The target was 30S ribosomal protein S6e from unclassified Diapherotrites.

Target sequence: MIVNLANPKTKKTYNVKTEGLVFIGRKLGETVDLNVINLKGEGQITGGSTKTGSPMVPFVTGSIQKKVLLSKGLAFKSRFKGEKKRRTVFGNTINEKVEQVNMKIVKIDHSVNLDELFPQKKKEEKK

Starting nanobody, numbered sequentially along the chain: QVQLVESGGGLVQAGGSLRLSCAASGRTDSINVMGWFRQAPGKERDIVAAIYWNDGSTYYADSVKGRFTISRDNAKNTVYLQMNSLKPEDTAVYYCNAAFPDPRTYRVVESWGQGTQVTVSS

Predicted complex (target, then binder):
């Protein structure tokens, strides 16, 4: 499982590789103790996706995959006004099928150096 | 490294009960969460229950809510799964799992037990 951990104060995002067990049963919008990934702080779950790429949505309860009709919104870019498209989504509760979790930092202890712990990727070369 | 040893599996009649145990050994001081997974023949390994070490919060799969209880012994780094009102569909190999950080890299790693068979006959 990959956690995309965003710091709203520095506007930086970190890729944290972790095991899915640490977030099983947590829901979209929930604030969780980051101690489960060995960080002194708190983070809010803002999104996620399954191994098959299905996005998590807040309006489907549980850890279930479901086809829903979507208009403009999450994980859906409409081609014209009023377009609806059937999309496979995942519910609001993390289970073992979730591959990525998006989080924003709510609190982080001064002792935590995220840049040292999770070095930023090299910029892609333009050649 | 953390090593996990399951015990308590066996054969039981439908409606019966079993208690599984998972003892953690090795570098257990940093365990963040432990849980139980199960795998029936021809199926993927699915979450059953989990317990968080820091706040004691629990998770249960919908198929076991109200029948199974996960608990821990803080002093022994041991997790229990009390399985009541067992059904034939609960038949599976049950695996203990623990997640813990590597203190040098701050990466989270996991360990799995060997599995213990639970068989529920009708």

All structures and all shifts in binding described here came from computation, not from measurement.

The first design changed the nanobody in two places, Val33Arg in CDR1 and Asn97Met in CDR3. Val33 had rested against the target's Leu21 and Val22, and Asn97 against Leu21. The result was a much poorer predicted binder, and the starting sequence remained the current lead. No reliable placement emerged. A long, charged arginine plausibly suited this hydrophobic patch badly, although the methionine could also have contributed.

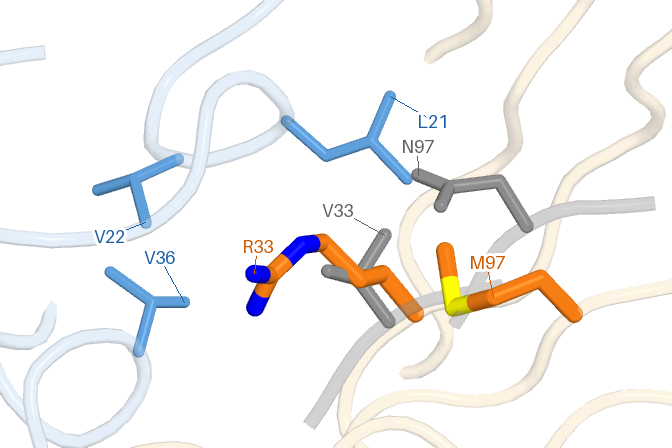
Val33Arg and Asn97Met near the target's Leu21, Val22 and Val36, with old side chains in gray, new ones in orange and target residues in blue. Only one of the repeated predictions is pictured each time, with dashes for its possible hydrogen bonds; the text goes by what most predictions agree on, which may be fewer bonds.

The next design paired Asn97Val with Glu110Tyr, both in CDR3. Asn97 had touched the target's Leu21, while Glu110 lay against its Glu19, negative charge beside negative charge. This was a poorer predicted binder than the current lead, and its position on the target was uncertain. Any gain from removing the charge may have been outweighed by the bulky ring or the lost polar group at 97.

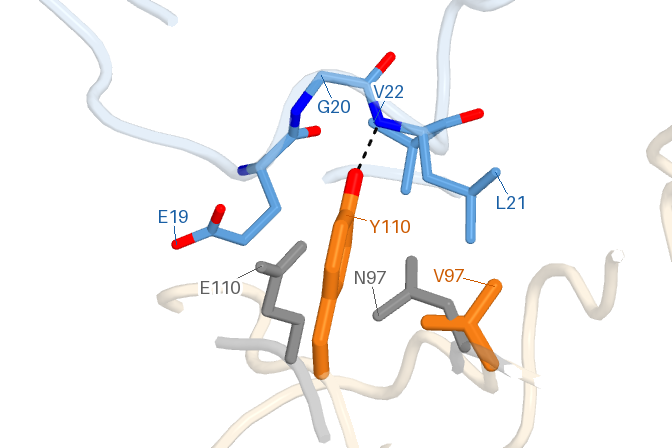
Glu110Tyr and Asn97Val beside the target's Glu19, Gly20, Leu21 and Val22.

Pro101Ile and Glu110Ser followed, again in CDR3, replacing a proline that leaned on the target's Asn38 and the glutamate beside its Glu19. The design was a much better predicted binder and became the current lead. Ile101 kept the Asn38 contact, and Ser110 hydrogen-bonded to Glu19. Elsewhere, the binder's Asp46 gained a salt bridge to the target's Lys97. Exchanging repulsion for a hydrogen bond probably helped, but the isoleucine's share could not be separated out.

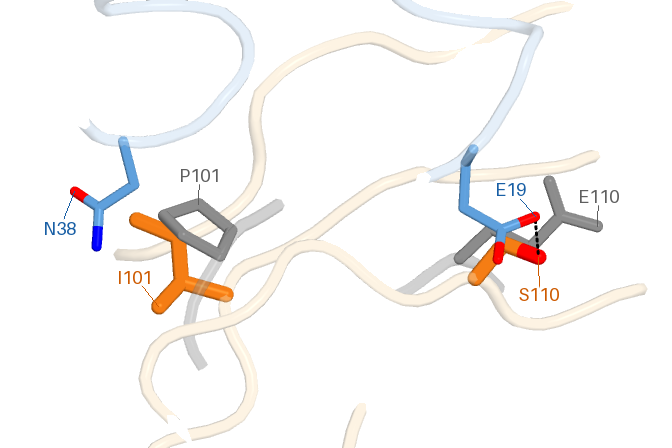
Glu110Ser and Pro101Ile with the target's Glu19 and Asn38.

Tyr52Asn in CDR2 was combined with Ala99Leu in CDR3. Tyr52 had hydrogen-bonded to the target backbone at Leu21, Val22 and Ile24 and pressed against Val22, while Ala99 only grazed Glu19, Leu21 and Val22. The pair made a poorer predicted binder and was dropped. Leu99 made fuller contact with those same neighbours, but Asn52 merely brushed the target's Arg26. Asparagine was probably too short to reach the backbone groups that tyrosine had engaged.

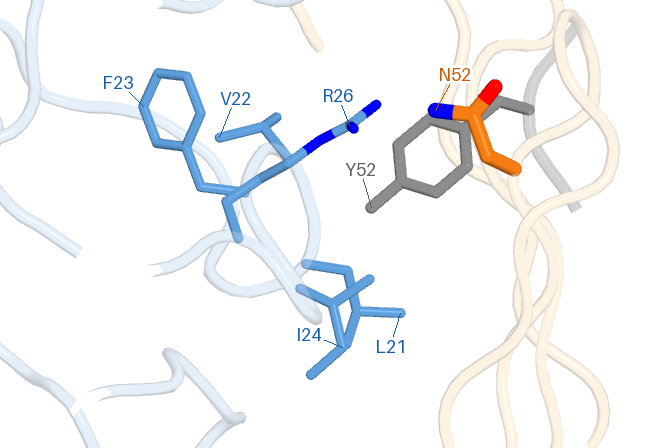
Tyr52Asn with the target's Leu21, Val22, Phe23, Ile24 and Arg26.

Another design carried Tyr59Arg in CDR2 and Asn97Leu. The Tyr59 ring had lain over the target's Ile24 and Gly25, and Asn97 against Leu21. A much poorer predicted binder resulted, with no dependable arrangement of the complex. Arginine may have been an inadequate substitute for a flat ring on that loop, though this was also another setback involving a nonpolar residue at 97.

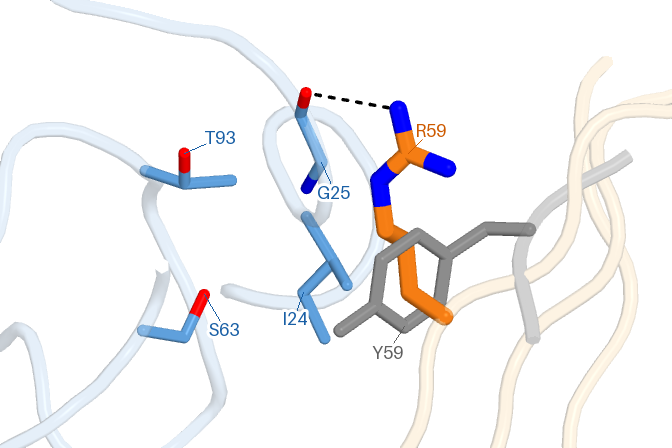
Tyr59Arg near the target's Ile24, Gly25, Ser63 and Thr93.

Tyr59Gln was then tried with Val108Tyr in CDR3. Tyr59 had covered the target's Ile24 and Gly25, and Val108 sat against its Glu19 and Ile37. Compared with the current lead, this was a much poorer predicted binder, and it could not be placed with confidence. Losing the ring at 59, crowding the space at 108, or both could have been responsible.

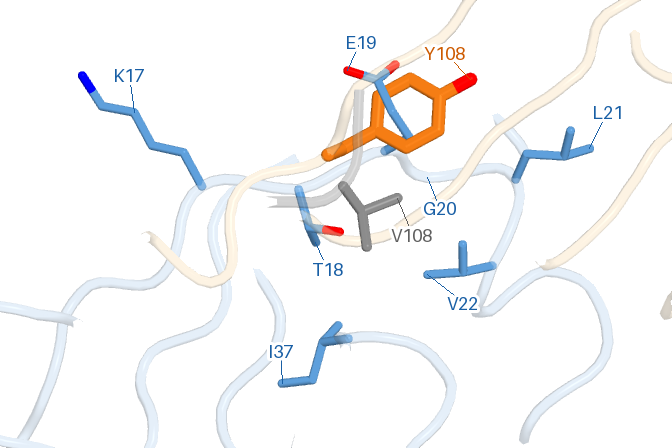
Val108Tyr, laid onto the earlier design's pose, among target residues including Glu19, Leu21, Val22 and Ile37.

Ala50Tyr in CDR2 and Val108Leu each enlarged a side chain. Ala50 had made only glancing contact with the target's Leu21, while Val108 touched Glu19 and Ile37. The design proved a much poorer predicted binder and had no well-defined pose. Slight contact need not imply spare room, and the ring at 50 may have obstructed the approach. Position 108 may also have needed valine's compact shape.

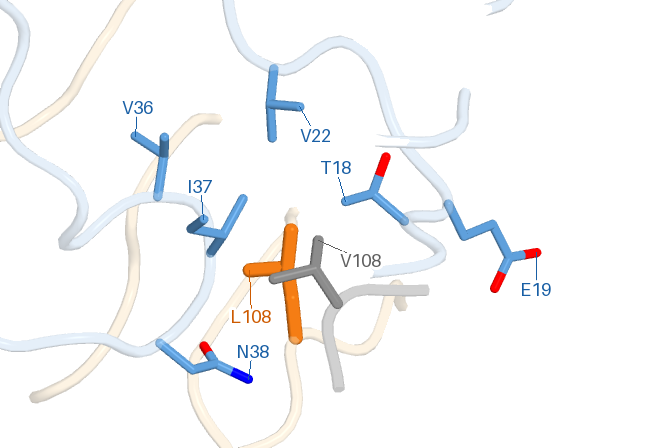
Val108Leu near target residues including Glu19, Val22, Val36 and Ile37.

Within CDR1, Asn32Thr was joined by Val33Phe. Asn32 had hydrogen-bonded to the backbone of the target's Val36, and Val33 met Leu21 and Val22. Together they gave a much poorer predicted binder, whose orientation was unresolved. Phenylalanine preserved the hydrophobic character of 33, so excess size was a plausible cause, although threonine's effect was unknown.

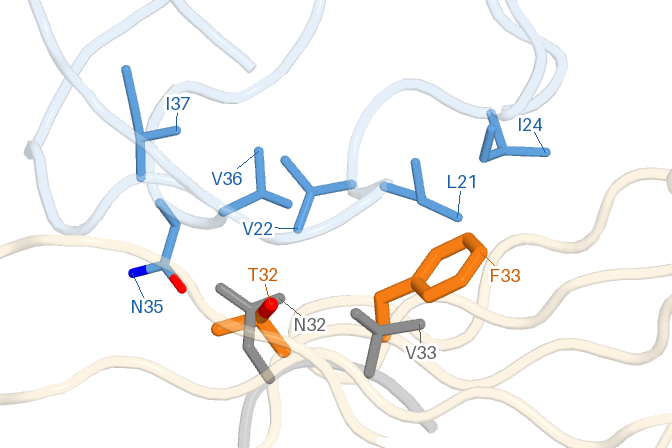
Val33Phe and Asn32Thr with target residues including Leu21, Val22, Asn35 and Val36.

Tyr52Arg came next, together with Asp102Ser in CDR3. Tyr52 had bonded to the target backbone at Leu21, Val22 and Ile24, whereas Asp102 had no consistent contact. This design was a better predicted binder and took over as the current lead. Arg52 kept the hydrogen bonds to Val22 and Ile24 despite lying near the target's positive Arg26, and Ser102 stayed clear of the target. Arginine seemed to have the reach that asparagine lacked, but the contacts did not clearly explain the gain or show which change produced it.

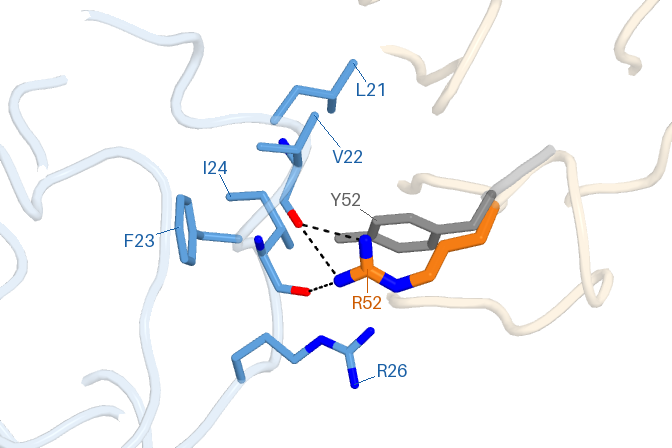
Tyr52Arg beside the target's Leu21, Val22, Phe23, Ile24 and Arg26.

Val33Phe was also tested with Arg107Leu in CDR3. Val33 had rested on the target's Leu21 and Val22, while Arg107 bonded to the backbone of Leu117 and touched Phe118. The outcome was a much poorer predicted binder with no trustworthy pose. Phe33 had now fared badly with two different partners, which strengthened the suspicion that it was too large.

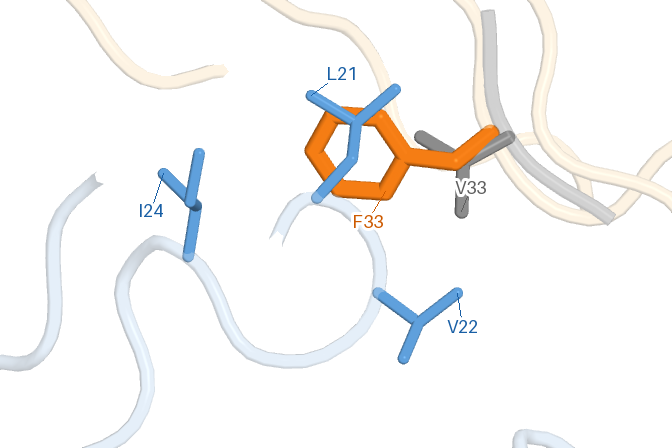
Val33Phe with the target's Leu21, Val22 and Ile24.

Two adjacent CDR3 residues were replaced in Tyr106His and Arg107His. Tyr106 had used its backbone to bond to the target's Asn38, and Arg107 had engaged Leu117 and Phe118. The design was about as good a predicted binder as the current lead, which was retained. His106 kept the backbone bond, while His107 only skimmed the target's Lys17 and Phe118. Neither original side chain appeared essential.

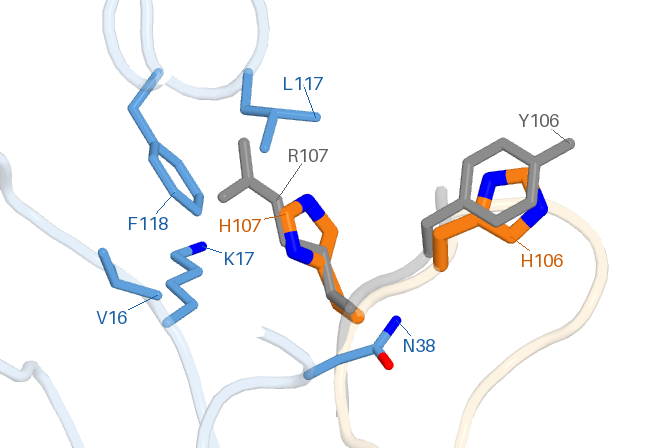
Arg107His and Tyr106His near the target's Val16, Lys17, Asn38, Leu117 and Phe118.

Asn32Leu was paired with Tyr106Gly. In the current lead, Asn32 touched the target's Val22 and bonded to the backbone of Asn35, while the backbone of Tyr106 bonded to Asn38. The changes yielded a better predicted binder, and both were carried forward. Leu32 still met Val22, and Gly106 preserved the Asn38 bond, which needed no side chain. The binder's Arg52 lost its bond to Val22, and Arg107 let go of Leu117 and Phe118. A better hydrophobic match at 32 or a more flexible CDR3 may have helped, but the contacts alone did not account for the gain.

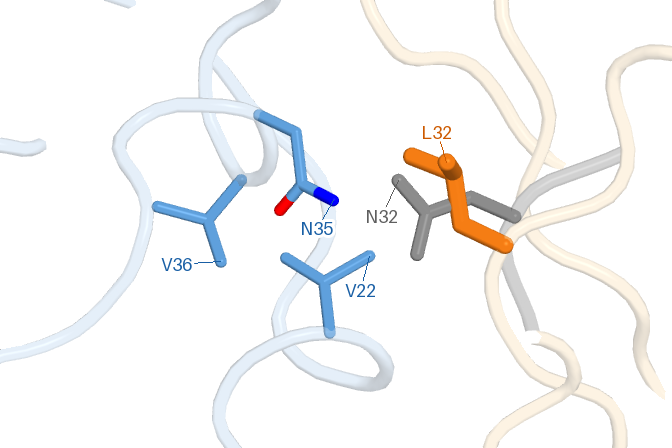
Asn32Leu with the target's Val22, Asn35 and Val36.

Met34Val in CDR1 accompanied Asn54Gly in CDR2. Met34 had scarcely reached the target's Leu21, and Asn54 had no lasting contact. This was a comparable predicted binder, so the current lead stood. Val34 remained just within reach of Leu21 and Gly54 stayed off the target, suggesting that both positions were peripheral.

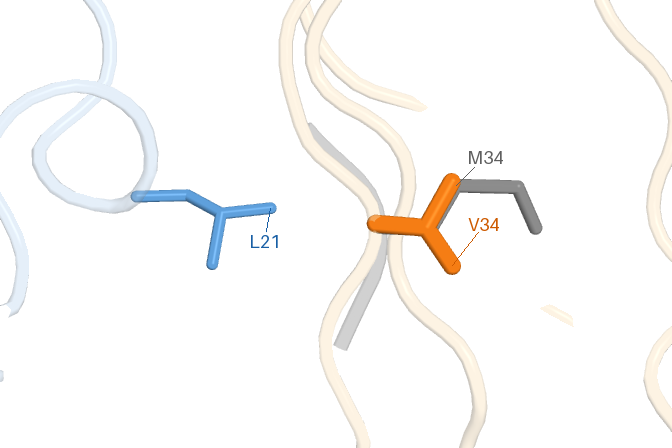
Met34Val near the target's Leu21.

Val33Ile and Ala99Met added hydrophobic bulk around the target's Leu21, which both old residues had touched, with Val33 also meeting Val22. The design came out a much poorer predicted binder. Met99 stayed on Leu21, but Ile33 shifted to Val22 and Ile24. The binder's Asn97 also left Leu21, and its Asp46 lost the salt bridge to the target's Lys97. The larger side chains seemed to have displaced a close fit, in keeping with earlier enlargements at both positions.

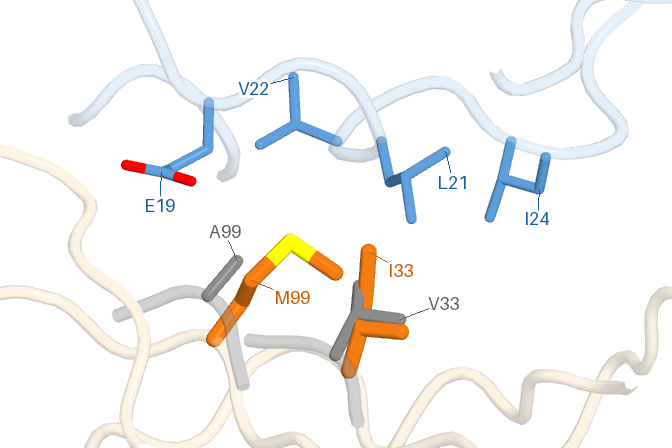
Val33Ile and Ala99Met with the target's Glu19, Leu21, Val22 and Ile24.

Leu32Tyr and Ser110Leu replaced a leucine on the target's Val22 and the serine bonded to its Glu19. They made a much poorer predicted binder than the current lead. Tyr32 added contact with the target's Val36 and a hydrogen bond to Arg26, but Leu110 could only lean on Glu19. CDR3 also lost its contacts with the target's Ile37 and Asn38. A nonpolar group against a carboxylate, or a shift forced by the new ring, may have cost more than the added contacts returned.

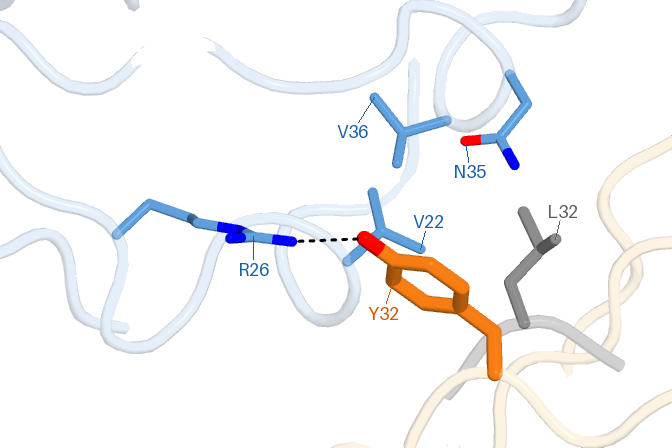
Leu32Tyr near the target's Val22, Arg26, Asn35 and Val36.

Met34Val was next combined with Phe100Tyr in CDR3. Met34 had lain at the fringe of the target's Leu21, and Phe100 had no stable contact. The result was neither a better nor a poorer predicted binder, and it was not adopted. Val34 again only grazed Leu21, and the added hydroxyl at 100 found no regular partner on the target.

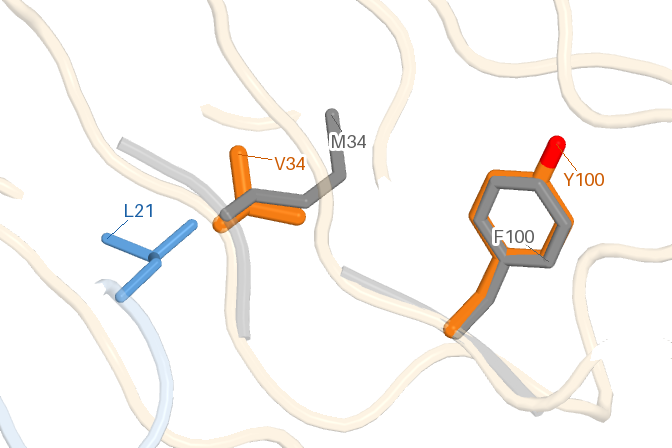
Met34Val and Phe100Tyr, shown with the target's Leu21.

Asp29Ser in CDR1 and Phe100Tyr changed two residues that had not consistently touched the target. The design was a similar predicted binder, leaving the current lead in place. Neither replacement formed a lasting contact, which probably explained why so little changed.

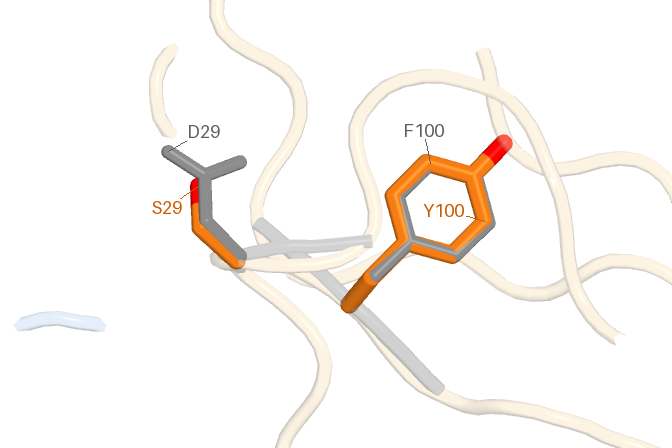
Asp29Ser and Phe100Tyr, with no target residue close enough to be drawn.

Asn97Thr was tried with Ser110Asp. Asn97 had touched the target's Leu21, and Ser110 had hydrogen-bonded to Glu19. This amounted to a roughly equal predicted binder and did not replace the current lead. Thr97, still small and polar, kept the Leu21 contact. Asp110 brought negative charge back beside Glu19, but bonded to that residue through its own backbone and also to the backbone of Leu21. Those bonds may have offset the repulsion, so charge alone did not seem to govern this position.

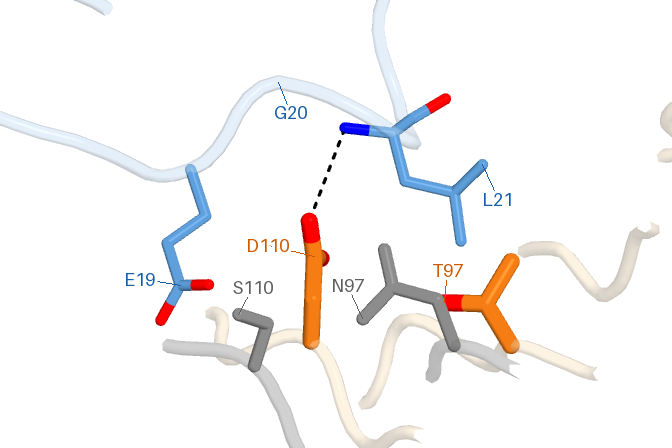
Ser110Asp and Asn97Thr with the target's Glu19, Gly20 and Leu21.

The best design overall carried Asn32Leu, Tyr52Arg, Pro101Ile, Asp102Ser, Tyr106Gly and Glu110Ser. It was a much better predicted binder than the starting nanobody, with a confidently modelled interface.

Final sequence: QVQLVESGGGLVQAGGSLRLSCAASGRTDSILVMGWFRQAPGKERDIVAAIRWNDGSTYYADSVKGRFTISRDNAKNTVYLQMNSLKPEDTAVYYCNAAFISPRTGRVVSSWGQGTQVTVSS

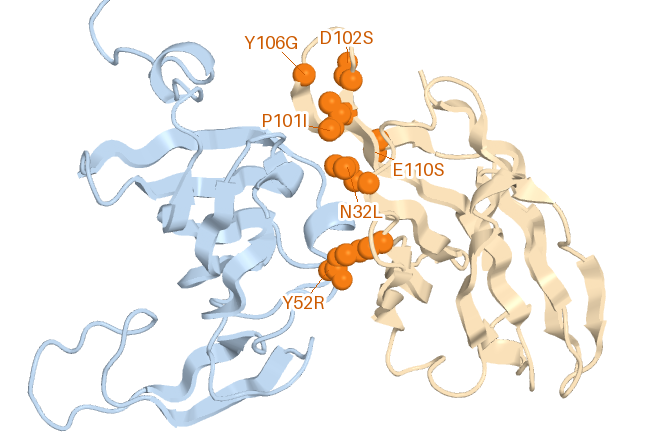
The whole final complex, with the target in pale blue, the binder in pale orange and side chains that differ from the start as orange spheres.

The predictions favored a close fit around the target's Leu21 and Val22, supplied by the binder's Leu32, Val33, Phe37, Asn97 and Ala99. Valine at 33, alanine at 99 and a small polar residue at 97 were preferred. Along the neighbouring loop, they favored a long hydrogen-bond donor at binder position 52 to reach the backbone of the target's Ile24, and tyrosine at 59 to cover Ile24 and Gly25.

In CDR3, the favored arrangement set a small polar residue at 110, such as serine, beside the target's Glu19, and a compact Val108 against Glu19 and Ile37. The target's Asn38 was met by Ile101 and by the backbone of 106, where glycine sufficed. In the framework, Glu44 and Asp46 formed salt bridges with the target's Lys97, though neither was varied.

The predictions disfavored designs with extra bulk at binder positions 33, 50, 99 or 108, nonpolar residues at 97, large hydrophobic groups at 110, a short side chain at 52 or no ring at 59. The changes tried at 29, 34, 54 and 100 made little difference. Because changes always came in pairs, each of these preferences remained an inference, firmest where it recurred with different partners.